Our target was an actinomycete HTH ArsR-type domain-containing protein: MGHGIDTADSATTRERLEAVGTADVAATLQALATPSRLRILAHLQEGPCSVGDLAEAVGMETSACSHQLRLLRNLGLVSGERHGRSIVYALYDNHVAELLDQALHHVEHLRLGLRDTPAAVAEDAPAGP

Our starting binder was an antibody Fv: VH: EVQLVQSGAEVKKPGASVKVSCKASGYTFLLAAIHWVRQAPGQGLEWIGGINPYLREAVYRRKFQGRVTMTADTSTSTVYMELSSLRSEDTAVYYCARESLEAPFDVWGQGTLVTVSS VL: DVQVTQSPSSLSASVGDRVTITCRSSQSFLDSNGESDLSWYLHKPGKAPQLLIYEISKRASGVPDRFSGSGSGTDFTLTISSLQPEDFATYYCMQYYWDDITFGQGTKVEIK

Computed backbone of the complex, before any changes:
Amino acid sequence: MGHGIDTADSATTRERLEAVGTADVAATLQALATPSRLRILAHLQEGPCSVGDLAEAVGMETSACSHQLRLLRNLGLVSGERHGRSIVYALYDNHVAELLDQALHHVEHLRLGLRDTPAAVAEDAPAGP
Amino acid sequence: EVQLVQSGAEVKKPGASVKVSCKASGYTFLLAAIHWVRQAPGQGLEWIGGINPYLREAVYRRKFQGRVTMTADTSTSTVYMELSSLRSEDTAVYYCARESLEAPFDVWGQGTLVTVSS
Amino acid sequence: DVQVTQSPSSLSASVGDRVTITCRSSQSFLDSNGESDLSWYLHKPGKAPQLLIYEISKRASGVPDRFSGSGSGTDFTLTISSLQPEDFATYYCMQYYWDDITFGQGTKVEIK
């Protein structure tokens, strides 16, 4: 938002991508592109969770869930903390939660045909079914 | 084709350091961790550590903590392992291996023989 | 600190035989809430190791159907249903627990 309202941080998105590393951003998005990982991340938005409870909640074998959590941890999307003999996993930070939320909102808007409507009218969205 | 290509054999004296490289190609470098595994003569496989090139963070087996450093150069898609204070027991073939989004250690480098002798 | 023990350390077999190799972990995957991933590798002298099985029972791409993995708790097995000439090698299980990776000692499968 320039100042115009926000021109003090006038770097374009392209310039920010180059500065941060386009490949790094692409890798983050690619890590999200699997249904099993999305289900794991969605459940972790509800709060921290052990592998066993998470595997049950998302309908995965425990070894498969453990493998996916390791991959998500390697890509900075989840973190783990040891609590005695178990590890409790959580989303890495609020940015991961926000990223997931925005992806969901976009897909929901496409389904509802709300392309021309800003999020500010979300309470007044067209009747869904 | 996915490949990991390692640097050539090394001969070192006790107390020296060795730095082995592992150049990755054929996949998105940032999406897979690279691990190092060695096999000494007559011994089994031994995990040394692994590096996450995206976060540039490494985890080392406790036995090697303080003697090993792993780094990644994203511009060349290359991982390095440096092992210091070498002893004769460090004589081994050193492999790099990829931990992909699909499977652990699904692609391996060809191996680098490091010989430590006086 | 997780320890992984394979048995037998070696075995002799003929082409066509059924071969079973076991891997025992000092730490139960059930007790650790399933934090561990167990995989199997084949290794021949002068060559890089090759992934066979991961997530206990899932075959890696290109691995023949004669290889299968199973197990739970602390006990895991690799089975080769009908041994072929190219299967004479040393086999390793590997446990991936938390930030630790531990290989078993290996099982050498030799021609009888």

Numbering runs sequentially along each chain. I'll mark antibody residues as heavy or light; all others belong to the target. Every structure and effect on binding here was computed, from how a structure prediction model judged the interface, and none was measured.

The site had two sides. The heavy chain lay against helices bearing Ala27, Leu71 and Leu75. The light chain met more polar ground, setting acidic side chains against Arg70, Arg73 and Arg85. Each round edited the running best, initially this starting design.

Round one was heavy N52L+S100L. Heavy Asn52 had hydrogen-bonded to the Asn74 backbone, while heavy Ser100 grazed His67 and Leu71. According to the model, the pair sharply decreased binding. No reliable pose emerged, but leucine at heavy 52 could not supply that side-chain hydrogen bond.

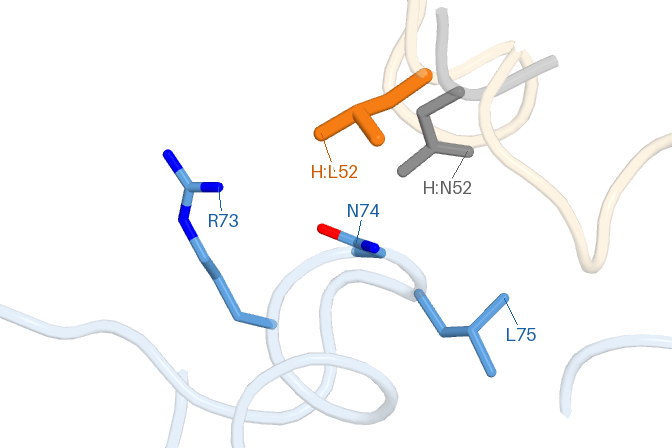
Heavy N52L is shown with the old side chain gray, the new one orange, and target Arg73, Asn74 and Leu75 blue. Each close-up shows one of several predicted models, with close polar atoms joined by dashes; only those that persist from model to model count as bonds in the text.

Round two tried heavy Y54L+E99N. Heavy Tyr54 had rested on Asp24, Ala27 and Leu75 and hydrogen-bonded to Thr28; heavy Glu99 had formed a salt bridge with Arg70. The predicted effect was unfavorable for binding. The pose was uncertain, and losing either the ring or the charge could have been responsible.

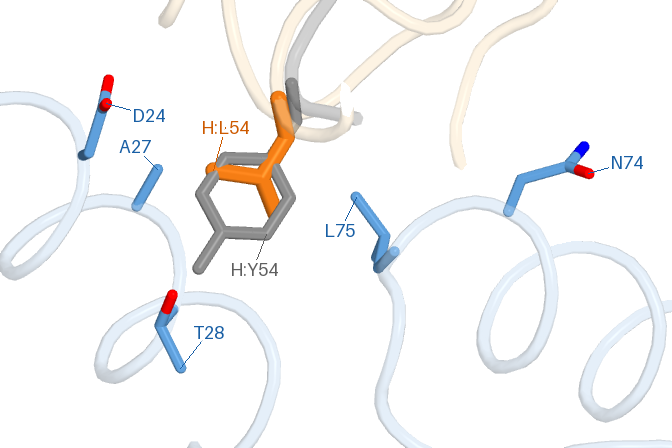
Heavy Y54L appears beside target Asp24, Ala27, Thr28 and Leu75.

Round three combined heavy L31V + light E35Q. Heavy Leu31 had touched Ala27, Gln30 and Leu75; light Glu35 had packed against Val51 and Ile87 and hydrogen-bonded to Ser66 and Tyr89. Note that these swaps were expected to weaken the complex. Without a dependable structure, shorter reach and lost charge remained only possible explanations.

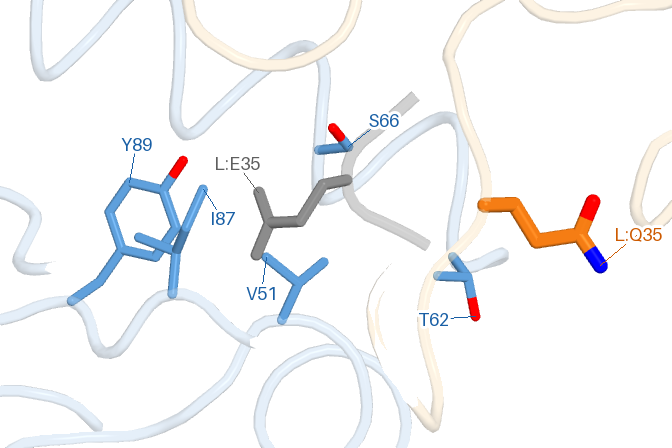
Light E35Q is laid onto the earlier pose, near target Val51, Ser66 and Tyr89.

In round four, heavy Y54F + light D31E removed the hydroxyl that met Thr28 and lengthened the aspartate paired with Arg85. The model left binding about the same. Heavy Phe54 kept the ring's packing, while light Glu31 only brushed Arg85, suggesting that neither polar contact was essential.

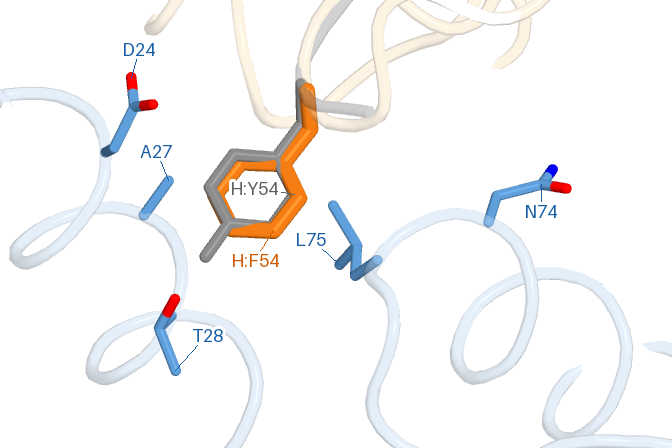
Heavy Y54F is drawn with target Asp24, Ala27, Thr28 and Leu75.

Round five was light N33D+Y97D. Light Asn33 had skimmed Val51, Gly52 and Thr62, and light Tyr97 had grazed Arg82 and Arg85. The computed effect was neutral. Light Asp33 hydrogen-bonded to Ser50 and the Gly52 backbone and touched Ser86, whereas light Asp97 found no lasting partner. Perhaps gains and losses cancelled.

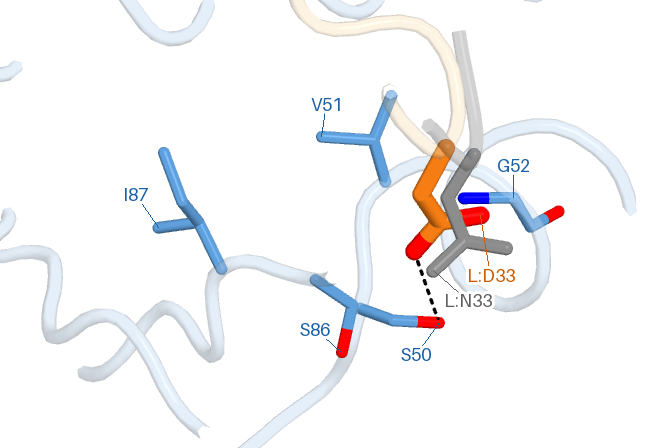
Light N33D sits by target Ser50, Gly52 and Ser86.

Round six, light N33Y+Y96D, changed that same asparagine along with a tyrosine lying against Arg70. The pair was expected to weaken the complex. No clear pose resulted; crowding at light 33 or lost aromatic packing at light 96 might have been the cause.

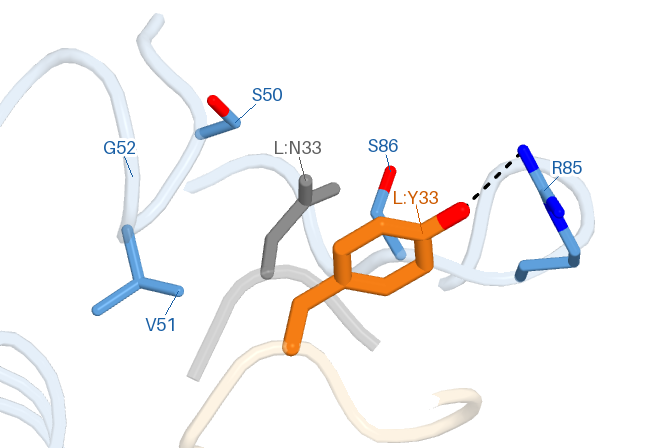
Light N33Y appears with target Val51, Gly52 and Ser86.

Round seven, heavy N52W+Y54V, revisited the bond to Asn74 and the ring on Ala27 and Leu75. According to the model, binding decreased. The geometry was unresolved, though tryptophan may have been too bulky for one position, or valine too small for the other.

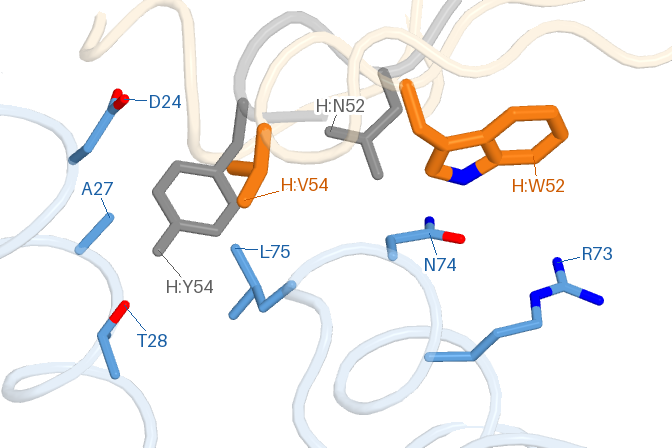
Heavy N52W+Y54V is shown with target Ala27, Asn74 and Leu75.

Round eight brought heavy L30G+L101N. Heavy Leu30 had leaned on Ala23 and Asp24, and heavy Leu101 on Leu71. The predicted effect was strongly unfavorable. The antibody could not be placed reliably, but both swaps removed hydrophobic surface that had probably helped cover the helices.

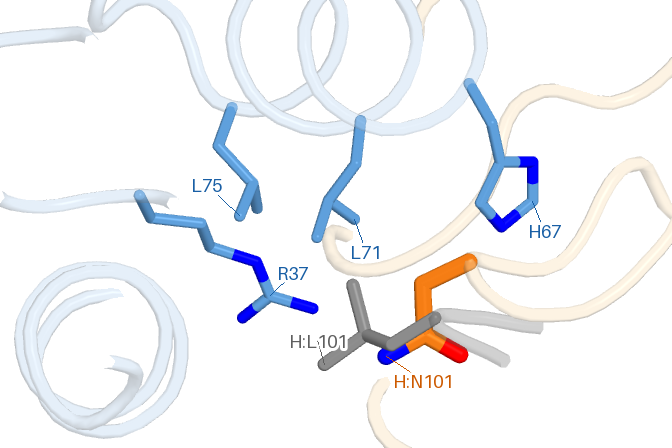
Heavy L101N is drawn among target Arg37, His67, Leu71 and Leu75.

Round nine was light G34N+Y97L. The glycine's backbone had bonded to Ser66, and the tyrosine had brushed Arg82 and Arg85. These swaps were expected to leave the complex about as stable. Light Asn34 made only glancing contacts and light Leu97 no steady ones, so the original interactions seemed dispensable.

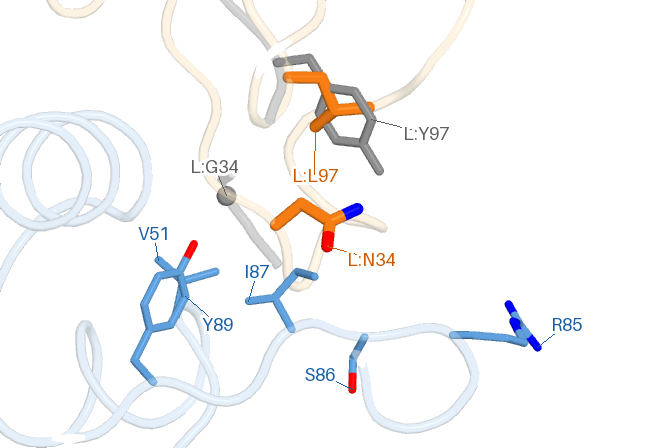
Light G34N+Y97L appears near target Val51, Arg85 and Ile87, with the old binder laid onto the new pose.

Round ten, heavy L30E+A33I, replaced the leucine on Ala23 and Asp24 and an alanine with no regular partner. By the model's account, binding was essentially unaffected. Heavy Ile33 reached Asn74, but heavy Glu30 sat near the like-charged Asp24, and heavy Leu101 lost Leu71. The new packing may have offset those costs.

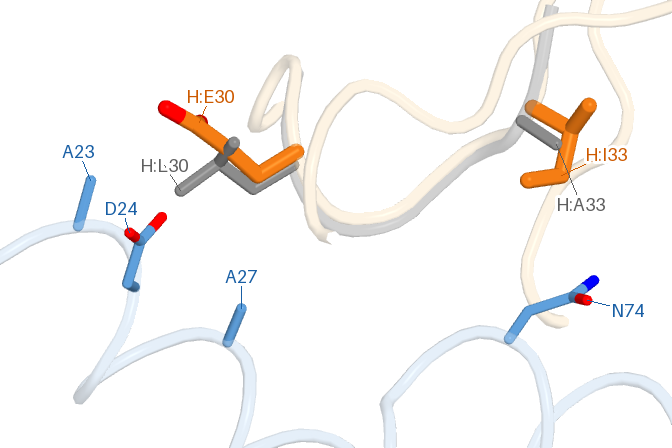
Heavy L30E+A33I is shown beside target Ala23, Asp24 and Asn74.

Round eleven paired heavy Y54T + light D37S, altering the ring on Ala27 and Leu75 and an aspartate bridged to Arg70. The computed effect was unfavorable. There was no trustworthy pose, but as in round two, the ring and an acidic partner of Arg70 had gone together, and either could have mattered.

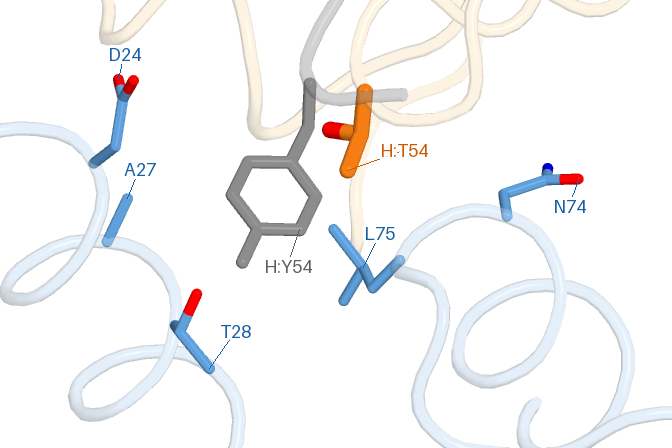
Heavy Y54T sits near target Asp24, Ala27 and Leu75.

Round twelve, light D31E+Y97F, changed the aspartate paired with Arg85 and the tyrosine at the edge of Arg82 and Arg85. Binding was expected to stay much the same. Light Phe97 packed against both arginines and Ile87, possibly compensating for the lost salt bridge and a lost backbone bond from light Trp98 to Arg73. The starting design remained the running best.

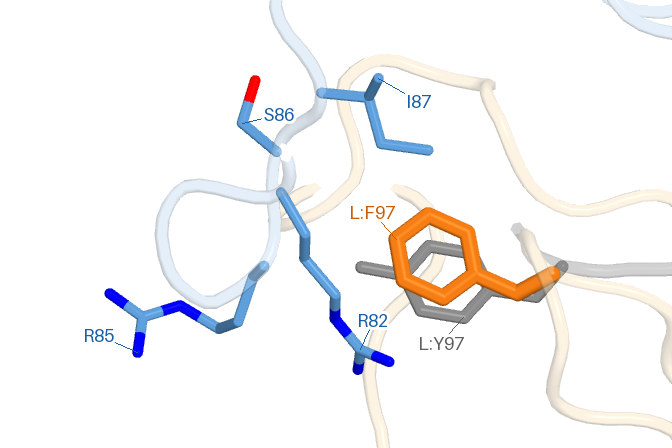
Light Y97F appears with target Arg82, Arg85 and Ile87.

Round thirteen was heavy L101F + light W98F. The leucine had touched Leu71; the tryptophan had lain against Arg73, Gly80 and Ile87, its backbone bonded to Arg73. According to the model, binding increased greatly, and this became the running best. Light Phe98 kept the same contacts. Heavy Phe101 reached Ala31, Arg37, Leu71, Leu72 and Leu75, and its backbone bonded to Gln68, while the backbone of heavy Ser100 bonded to His67. The larger side chain plausibly filled a mostly hydrophobic pocket, although the swaps were not tested separately.

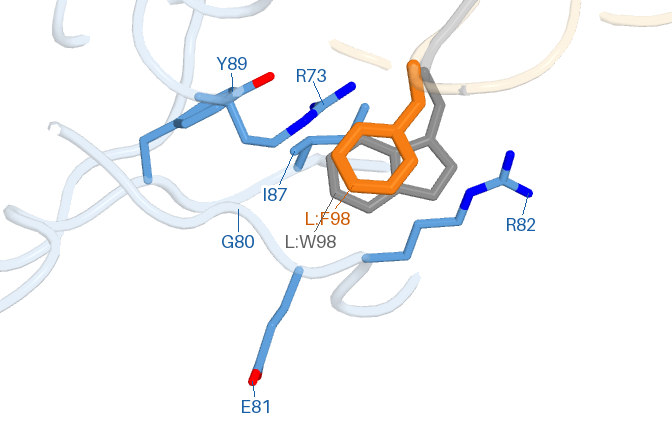
Light W98F is drawn with target Arg73, Gly80 and Ile87.

Round fourteen applied heavy F101L + light Y97D to that design, changing the ring among the helices and a tyrosine now resting on Arg82 and Ile87. The predicted effect was strongly unfavorable, so neither swap was kept. Heavy Leu101 packed only against Leu71, with a backbone bond to His67, and light Asp97 had no stable contact. Since light Y97D had been tolerated in round five, this pointed toward heavy Phe101 as the important residue, without isolating it.

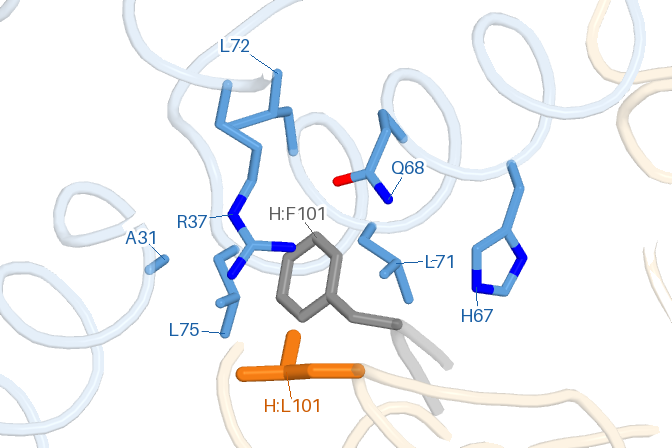
Heavy F101L is shown among target Ala31, Arg37, Leu71, Leu72 and Leu75.

Round fifteen tried heavy N52S+Y54F. The asparagine had touched Asn74 and bonded to its backbone; the tyrosine had met Asp24, Thr28 and Leu75. The pair was expected to strengthen the complex, and both swaps were carried forward. Heavy Ser52 preserved the Asn74 contacts, heavy Phe54 traded the Thr28 bond for packing on Ala27, and light Asp99 switched from Arg73 to Arg82. A smaller hydrogen-bond donor beside an intact ring may simply have fitted better.

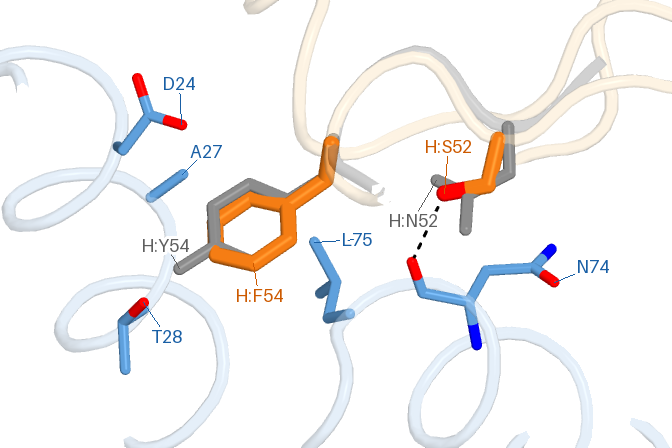
Heavy N52S+Y54F appears beside target Ala27, Thr28, Asn74 and Leu75.

Round sixteen was heavy S100T + light E35D. The serine's backbone had bonded to His67. The glutamate had packed against Val51, Ile87 and Tyr89, bonding to Tyr89 and, through its backbone, Ser66. According to the model, binding increased, giving a new running best. Heavy Thr100 kept its bond, and light Asp35 kept its partners but now reached Ser66 with its side chain. The shorter acid perhaps suited that polar spot, though either swap could have contributed.

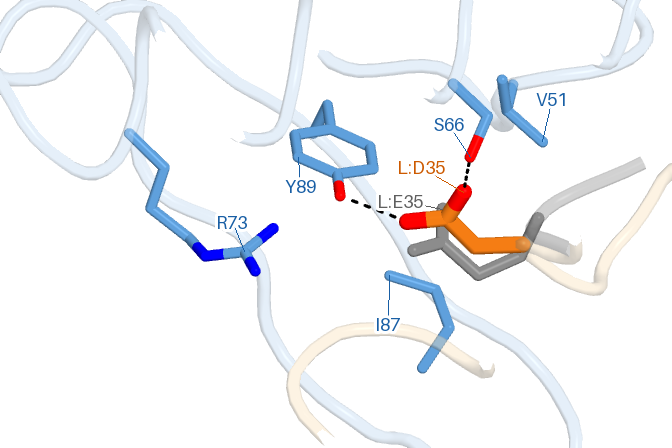
Light E35D is drawn with target Val51, Ser66, Ile87 and Tyr89.

That design was the best overall, with predicted binding far better than at the start. It carried heavy N52S+Y54F+S100T+L101F and light E35D+W98F: VH: EVQLVQSGAEVKKPGASVKVSCKASGYTFLLAAIHWVRQAPGQGLEWIGGISPFLREAVYRRKFQGRVTMTADTSTSTVYMELSSLRSEDTAVYYCARETFEAPFDVWGQGTLVTVSS VL: DVQVTQSPSSLSASVGDRVTITCRSSQSFLDSNGDSDLSWYLHKPGKAPQLLIYEISKRASGVPDRFSGSGSGTDFTLTISSLQPEDFATYYCMQYYFDDITFGQGTKVEIK

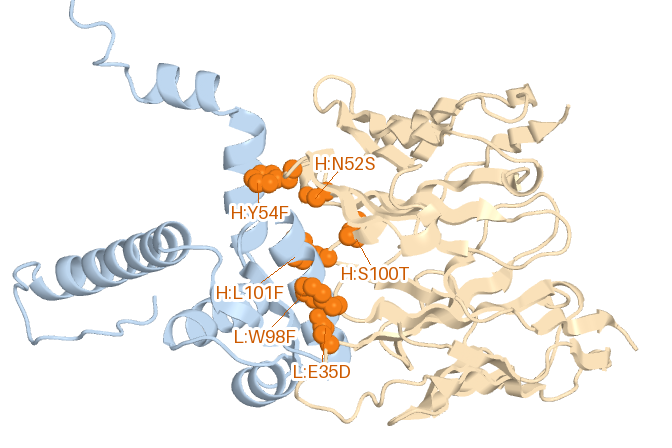
The whole final complex shows the target in pale blue, the binder in pale orange, and the changed side chains as orange spheres.

So what did this target want? On the helices, the predictions favored aromatic rings: above all phenylalanine at heavy 101, against Leu71, Leu72 and Leu75, and a ring at heavy 54, where the hydroxyl was optional. Leucines at heavy 30, 31 and 55 supplied the surrounding packing. Small polar residues were preferred at heavy 52, bonding to the Asn74 backbone, and at heavy 100.

On the polar side, the favored design kept acids at heavy 99 and light 37 for Arg70, aspartate at light 35 for Ser66 and Tyr89, and rings at light 96 and 98 against Arg70 and Arg73. Light 31, 34 and 97 appeared more forgiving.

Because swaps always came in pairs, each of these preferences was an inference. With that caution, the predictions argued against bulk at heavy 52, against giving up the rings at heavy 54 and 101, and against stripping Arg70 of its partners.